The target was a helicase-associated domain-containing protein from Streptomyces, possibly just one domain of it. Its sequence: MPEAGMVWEPGEEAWETKLAALRSYRRATGHLAPRQDAVWGEGQAMVPIGQHMANLRRKGGLGKDPERAAERAKQLEAIEPDWNCPWPLDWQRHYRVLADLVDADGSLPDIAPGVLMDGDDIGRWLQRQEQPGTWKLLSTEQQERLSKLGIKPTEAPSAASAVKRATKGPSKAQQAFQRGLAALAQWVEREGQRPVPRGHSEEISVDGETDPVAVRLGVWVSNTKTRRDKLTPEQLDALRELGVKWA

The binder was a 93-residue miniprotein, which started as: DRRRSEGVFDAADVLDILKRFYDAVDDEDAKEALAAIIERFRAGGGPDRRVRRRALYEFAVTFHGLSDDEKRRVFRAARRHRRPARRMLGWDR

The predicted pose of the binder on its target:
Amino acid sequence: MPEAGMVWEPGEEAWETKLAALRSYRRATGHLAPRQDAVWGEGQAMVPIGQHMANLRRKGGLGKDPERAAERAKQLEAIEPDWNCPWPLDWQRHYRVLADLVDADGSLPDIAPGVLMDGDDIGRWLQRQEQPGTWKLLSTEQQERLSKLGIKPTEAPSAASAVKRATKGPSKAQQAFQRGLAALAQWVEREGQRPVPRGHSEEISVDGETDPVAVRLGVWVSNTKTRRDKLTPEQLDALRELGVKWA
Amino acid sequence: DRRRSEGVFDAADVLDILKRFYDAVDDEDAKEALAAIIERFRAGGGPDRRVRRRALYEFAVTFHGLSDDEKRRVFRAARRHRRPARRMLGWDR
Repeated sequence: MPEAGMVWEPGEEAWETKLAALRSYRRATGHLAPRQDAVWGEGQAMVPIGQHMANLRRKGGLGKDPERAAERAKQLEAIEPDWNCPWPLDWQRHYRVLADLVDADGSLPDIAPGVLMDGDDIGRWLQRQEQPGTWKLLSTEQQERLSKLGIKPTEAPSAASAVKRATKGPSKAQQAFQRGLAALAQWVEREGQRPVPRGHSEEISVDGETDPVAVRLGVWVSNTKTRRDKLTPEQLDALRELGVKWA
Repeated sequence: DRRRSEGVFDAADVLDILKRFYDAVDDEDAKEALAAIIERFRAGGGPDRRVRRRALYEFAVTFHGLSDDEKRRVFRAARRHRRPARRMLGWDR
């Protein structure tokens, strides 16, 4: 048989093989939110499951035919309804792992930062989600999911503390980073993972300022990438949570 | 015989690691914690994913509370599980 014309269904066999790996992964881990570089499989059929999920979640990732794409979407939803959550898979994975730690009483135990389990420091991640600056950047649905686990943001500084901050507050460099991060989060919420144009400026509201502050976000992203070796682990984690690939 | 990937253990492996660490640890509070984890794991009858994940988390907490000397001792006792346990617990510096 001619090889190309008579064996045209490799797409369907590849799809079924992909689904089998996704089912196996979901059963073992409780989610469909692998790390981007994750591989998975049993026996000899290791697949790049992280790449698969990234590809499936792109616009048009289920194919061009609307009926076939709808069928594939239903198959994925049957495995995991959250497979195409509108936020990054890194967030989804940490959330699902955290949710599995809720005890029978519905209470979340004390989750300490600095404890690694399966490559994730869930306590550090949780601590970051509880920061008011991070919390307000979450979608309403992300906030609701964490709230159902008993998670609340830590309280913002009081008005008196805000006034005192003007005299002994964070350095100019720290303020600049926080403004850049806030601008980037606002961009990502509006534009998704689209690259920031080099010349783009983003206006943000800054506590203590009556007028919006313009951040040169395109330049800021480029400069921050150039200096990434000088960023703290906390700063890198914050960028990674917004989908910054080089972080 | 490929074990899936990246830190996923079956129930028998988890129990074996817990027992080996329990036998090797000298810290009395850690021994008590490990014994409690082992008992809950056995009571679950080869547990589902959530029970396993919670047990592994409590194990990770107990391990990270050990001194460096104790950590080295318990990993020596892990035998064939050394590499996967290091990956799971993030202790390979």

The site on the target had three parts: a helical stretch around T29 with a loop running through R35 and W40, a helix carrying D100 and L101, and a largely hydrophobic loop from I111 to the acidic D118. Every structure here was modelled, and every verdict on binding is a prediction drawn from those models, not a measurement.

At the start, the binder's N-terminal loop lay along target V39 and W40. Its third helix brought R49, R50 and R53 to target D100, and Y57, V61 and H64 to the hydrophobic loop, while its M88 made a backbone hydrogen bond with target D118. Each mutant was built on the best design so far, the working design, and compared with it. Mutation positions always refer to the binder.

We begin with R to A at position 50 and R to F at position 54, which by prediction appeared to compromise binding. Binder R50 had formed a salt bridge with target D100 and hydrogen bonds to the backbone of A99 and V102; alanine merely rested against D100. F54 reached target L101 and R216, but that new packing apparently did not make up for the lost polar contacts.

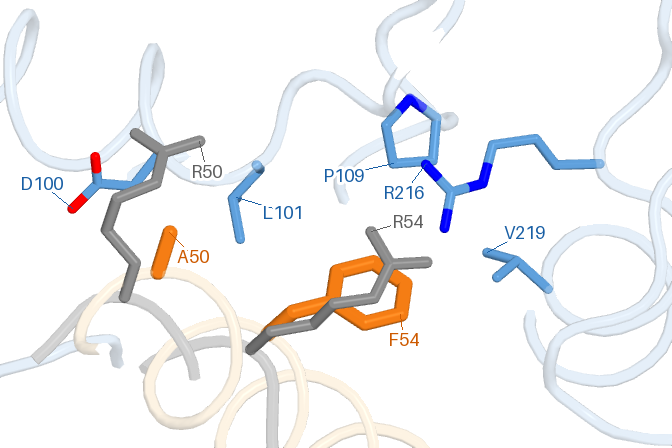
R to A at 50 and R to F at 54 near target D100, L101 and R216, with old side chains gray, new ones orange and target residues blue. In every panel, a dashed line is a polar contact in that particular model; a bond that most other predictions lack is treated as absent in the text.

R to Y at position 54, alone: predicted binding deteriorated versus the working design. The arginine had only grazed the target, whereas tyrosine packed against its L101. Farther along, however, binder H64 left target V115 and M88 lost its bond to D118, so a local gain may have cost contacts elsewhere.

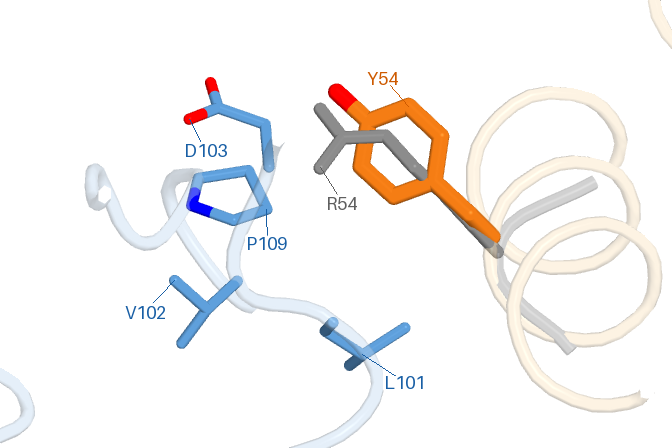
R to Y at 54, beside target L101, V102 and D103.

Computed for E to A at position 6, R to A at position 50 and A to P at position 60: weaker binding. The binder shifted and lost the salt bridges from E6 to target R35 and from R50 to D100. P60 touched target V115, but proline lacks the backbone hydrogen a helix needs. Any of the three could have contributed.

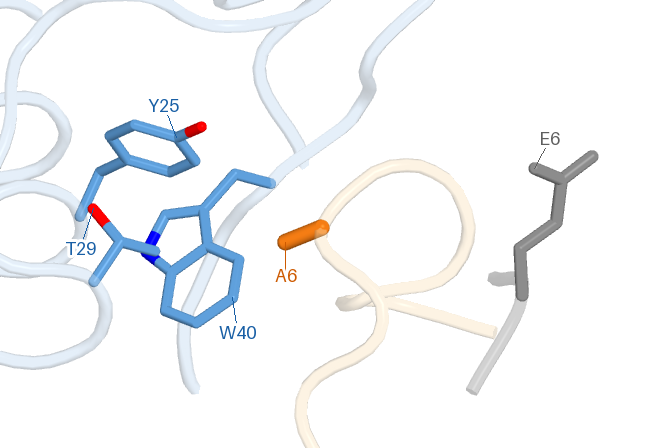
E to A at 6, near target Y25, T29 and W40.

Swapped into the working design, Y to L at position 57, V to M at position 61 and L to F at position 89 were predicted to impair binding. Binder Y57 had packed among target L101, I111, V115 and M117 while hydrogen bonding to the backbone of A112. Leucine kept much of the packing but had no hydroxyl for that bond, a plausible cost. M61 and F89 found no new partners.

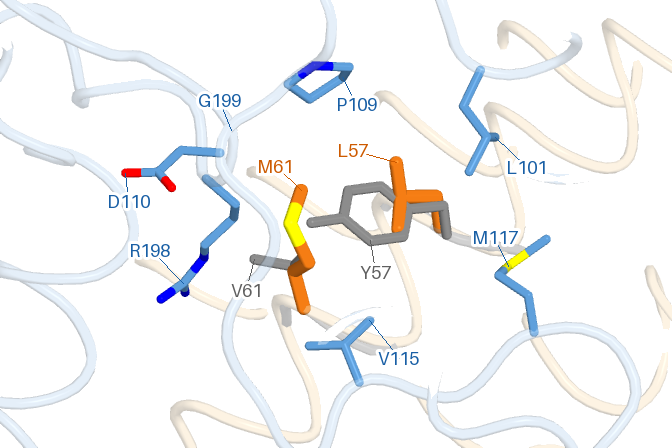
Y to L at 57 and V to M at 61, with target L101, P109, V115 and M117.

In the model, R to Y at position 50 appeared to compromise binding severely. Tyrosine lay against target D100 without the salt bridge or the bonds to the neighbouring backbone, and binder H64 and M88 lost their contacts too. With only one mutation involved, this suggested that a ring could not replace arginine's charge and hydrogen bond donors.

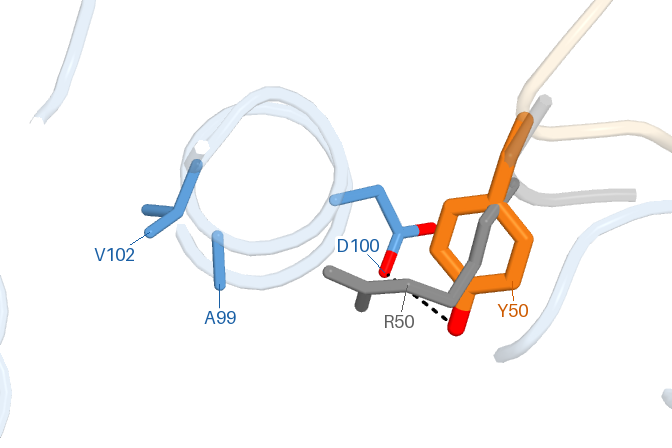
R to Y at 50, facing target A99, D100 and V102.

R to L at position 53 with R to Y at position 54: predicted binding fell far below the working design. Binder R53 had linked two parts of the site, with a hydrogen bond to the backbone of target T29 and a salt bridge to D100. Leucine offered only packing. Y54 gained a hydrogen bond to target D105, but it had already fared poorly alone, so both mutations may have mattered.

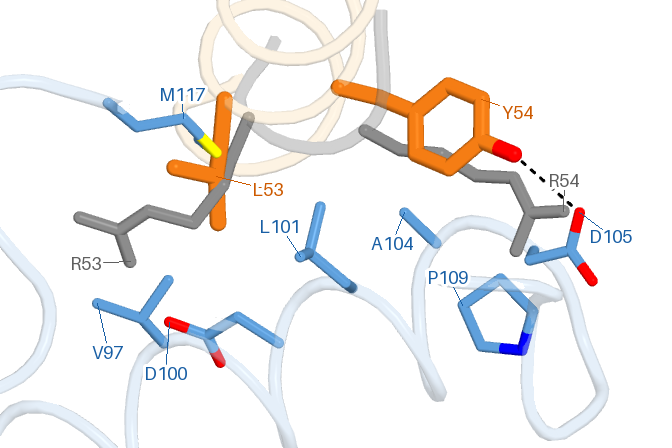
R to L at 53 and R to Y at 54, among target D100, L101, D105 and M117.

Computed for S to T at position 5, E to R at position 6 and R to M at position 50: much weaker binding. The charge reversal at 6 turned a salt bridge with target R35 into a close pair of positive charges. Methionine could not sustain the bridge to target D100, and T5 gave up serine's hydrogen bond to V39. The electrostatics had probably worsened in two places at once.

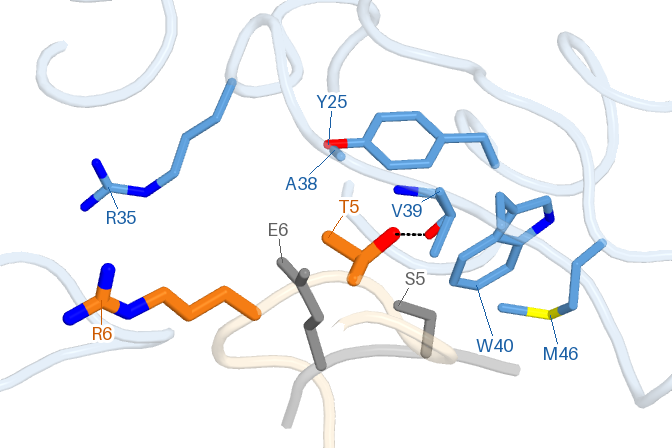
S to T at 5 and E to R at 6, near target R35, V39 and W40.

Placed in the working design, Y to K at position 57 and M to H at position 88 were predicted to impair binding greatly. The model could not place the binder reliably, leaving no new contacts to read. Putting a charged lysine where a ring had met hydrophobic target residues was a likely problem, though the histidine could have shared the blame.

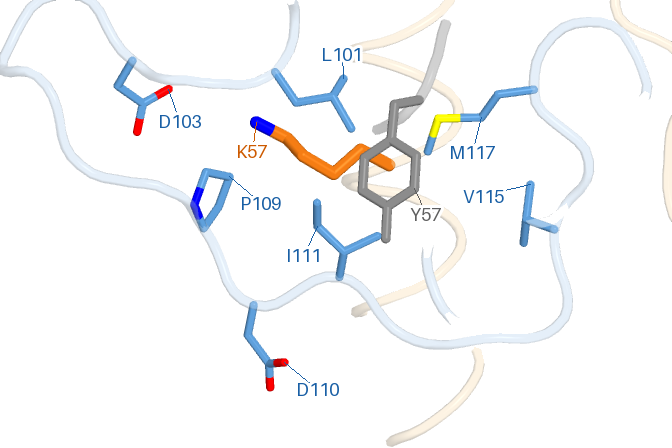
Y to K at 57, with target L101, I111, V115 and M117.

By prediction, R to H at position 4, S to H at position 5 and D to R at position 29 appeared to boost binding. The pose shifted. Binder H4 left arginine's partners, target W40 and E42, to pack on R35 and A38 and pair its backbone with V39, while H5 met M46. Binder E6 lost its salt bridge, and position 29 had no lasting target contact before or after. The loop may simply have fitted better, but no single mutation could be credited. All three entered the working design.

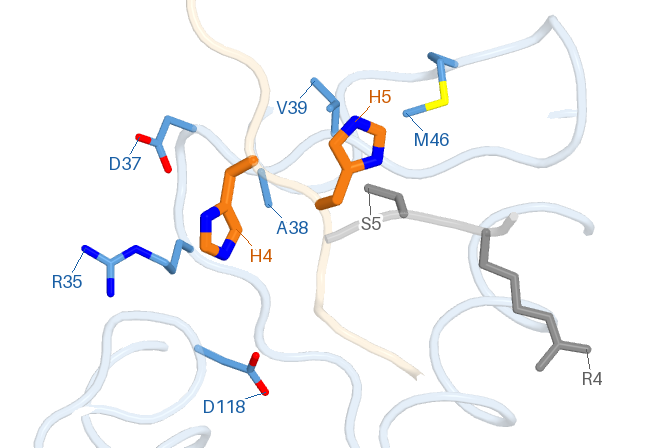
R to H at 4 and S to H at 5, along target R35, A38, V39 and M46.

M to H at position 88, alone: predicted binding deteriorated sharply versus the new working design. Methionine had packed against target M117 and held the backbone bond to D118, and histidine kept neither. Any residue but proline could offer that bond, so the side chain's packing had presumably helped hold the backbone in place.

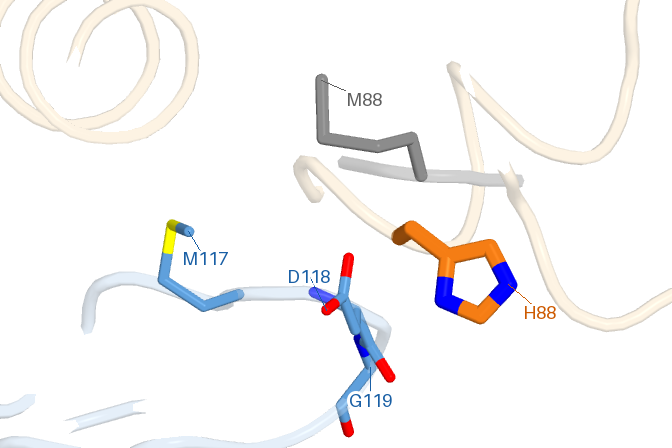
M to H at 88, by target M117, D118 and G119.

Computed for R to K at position 53, L to P at position 56 and Y to H at position 57: far weaker binding. No trustworthy pose emerged. The mutant altered two well-connected side chains and put a proline in the helix that carried them, so the causes could not be separated.

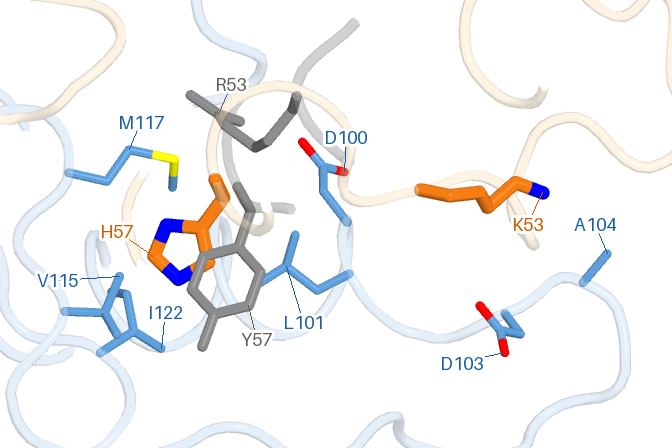
R to K at 53 and Y to H at 57, laid onto the earlier pose beside target D100, L101 and M117.

Swapped into the working design, G to V at position 7 and M to H at position 88 were predicted to boost binding. Glycine had scarcely reached target D118; valine packed against it and hydrogen bonded to it through the backbone. Binder H4 also engaged D118, and this time H88 kept both the M117 packing and the backbone bond. Since H88 alone had been so costly, valine made the difference, perhaps by steadying the loop around D118. Both mutations were carried forward.

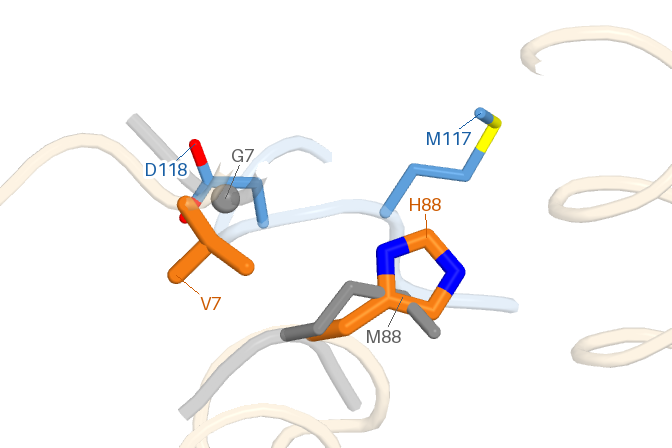
G to V at 7 and M to H at 88, around target M117 and D118.

In the model, A to G at position 60 appeared to compromise binding. Neither residue did more than brush the target near V115, yet binder H4 lost its hold on target D118. Local contacts explained little here, though glycine may have loosened the helix.

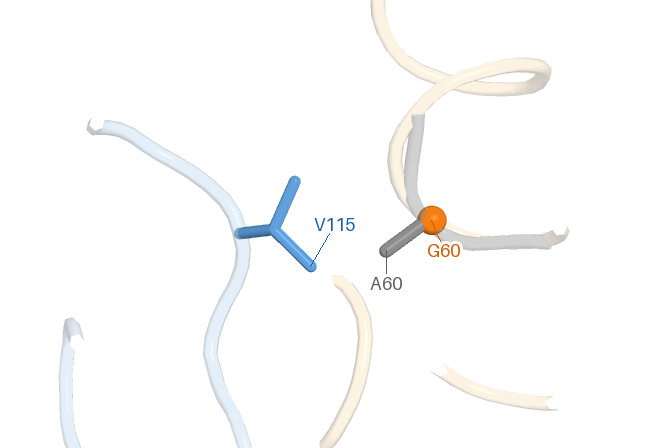
A to G at 60, opposite target V115.

A to D at position 60: predicted binding dropped far below the working design. Aspartate pressed against target V115, and binder H4 again let go of D118. A charge beside a hydrophobic side chain is hard to keep hydrated, and aspartate, like glycine and proline, suits a helix less well than alanine. Both effects could have contributed.

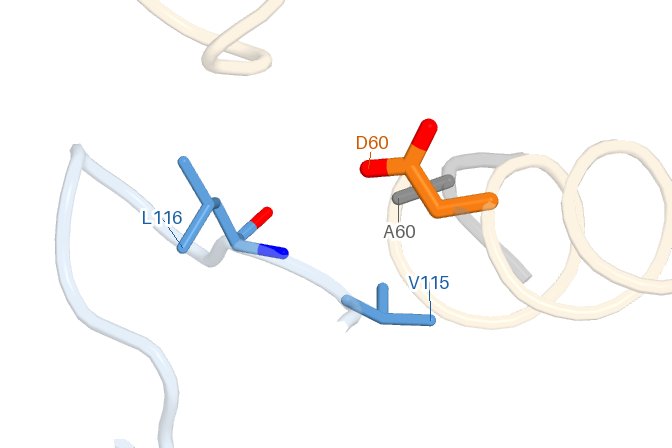
A to D at 60, opposite target V115 and L116.

Computed for R to A at position 49 and R to E at position 53: much weaker binding. The binder had no dependable pose. Both arginines had formed salt bridges with target D100, and removing one charge while reversing the other probably turned attraction into repulsion.

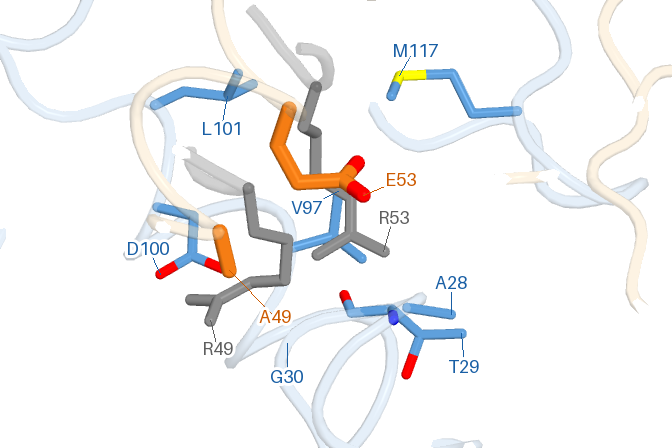
R to A at 49 and R to E at 53, near target T29, G30 and D100.

Introduced together, E to L at position 6, R to M at position 53 and L to Q at position 89 were predicted to impair binding heavily. By now binder E6 was hydrogen bonded to target Y25, which leucine could only pack against. M53 lost arginine's bonds to target T29 and D100, and Q89 made no stable contact. The pose moved and binder H88 came away, so the damage was widespread and hard to assign.

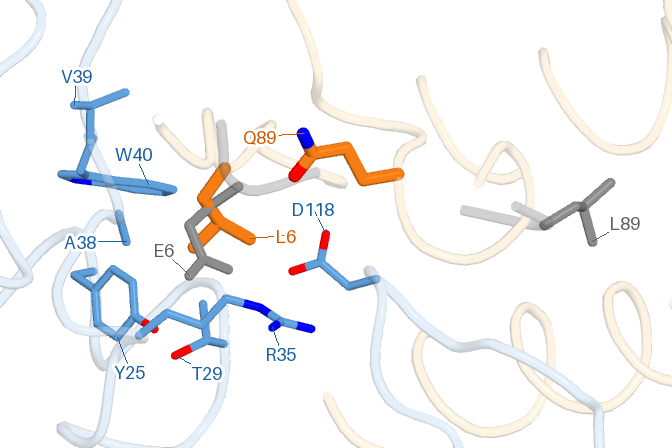
E to L at 6 and L to Q at 89, with target Y25, W40 and D118.

By prediction, E to W at position 6 appeared to compromise binding severely. Tryptophan removed a close pairing of like charges with target D118 and packed on R35, W40 and D118. But the hydrogen bond to target Y25 vanished, the binder shifted, and its H4 lost contacts with R35, D37 and D118. The large ring seemed to displace more than it added.

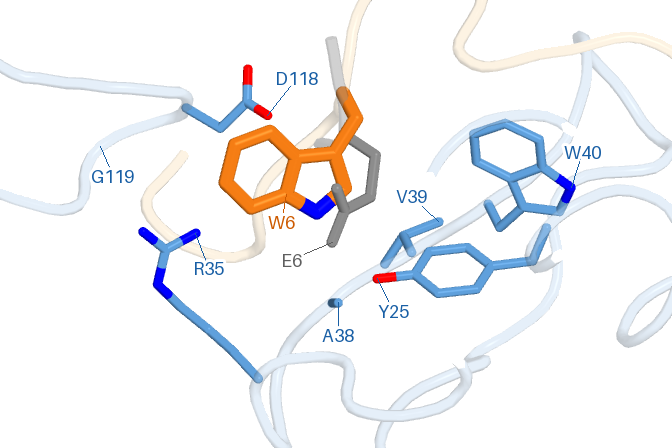
E to W at 6, among target Y25, R35, W40 and D118.

H to Y at position 88: predicted binding improved over the working design. Tyrosine kept histidine's packing on target M117 and the backbone bond to D118, and it also packed against D118 itself. The larger ring probably covered this stretch more fully without disturbing its neighbours. The mutation was kept.

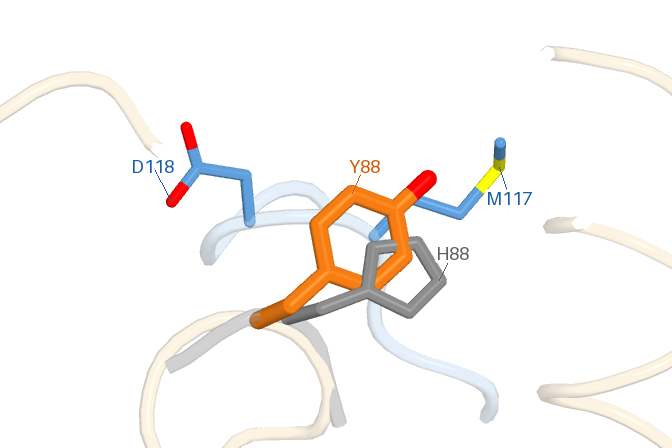
H to Y at 88, against target M117 and D118.

That mutant was the best overall, with a confidently modelled interface and far better predicted binding than the start. It carried H4, H5, V7, R29 and Y88, and its sequence was: DRRHHEVVFDAADVLDILKRFYDAVDDERAKEALAAIIERFRAGGGPDRRVRRRALYEFAVTFHGLSDDEKRRVFRAARRHRRPARRYLGWDR

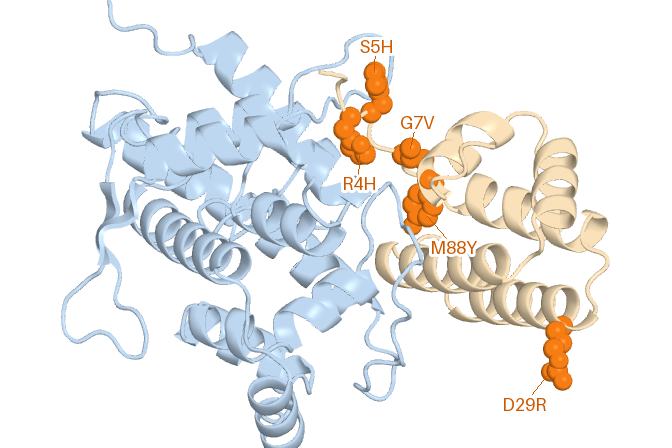
The final complex, with the target pale blue, the binder pale orange and side chains that differ from the start as orange spheres.

So what did this target want? Around its D100, the predictions favored arginines at binder positions 49, 50, 53 and 54. R49 and R53 supplied the final salt bridges, although neither was mutated alone, while R50 ended up packing on D100 and R54 bonding to the nearby backbone. Along the target's hydrophobic loop, they favored keeping Y57, with its ring and hydroxyl, beside V61 and H64, and a small, helix-friendly alanine at 60.

At target M117 and D118, the predictions favored an approach from two sides: a compact hydrophobic valine at binder position 7 and an aromatic tyrosine at 88, each also hydrogen bonding through its backbone. The best-predicted N-terminal loop had histidines at 4 and 5, and a glutamate at 6 to bond with target Y25.

They disfavored removing or reversing the positive charge facing target D100, and putting aromatic rings at binder positions 6, 50 or 54. Glycine or aspartate at 60 fared poorly, as did mutants with proline in the third helix, and histidine at 88 was tolerated only alongside V7.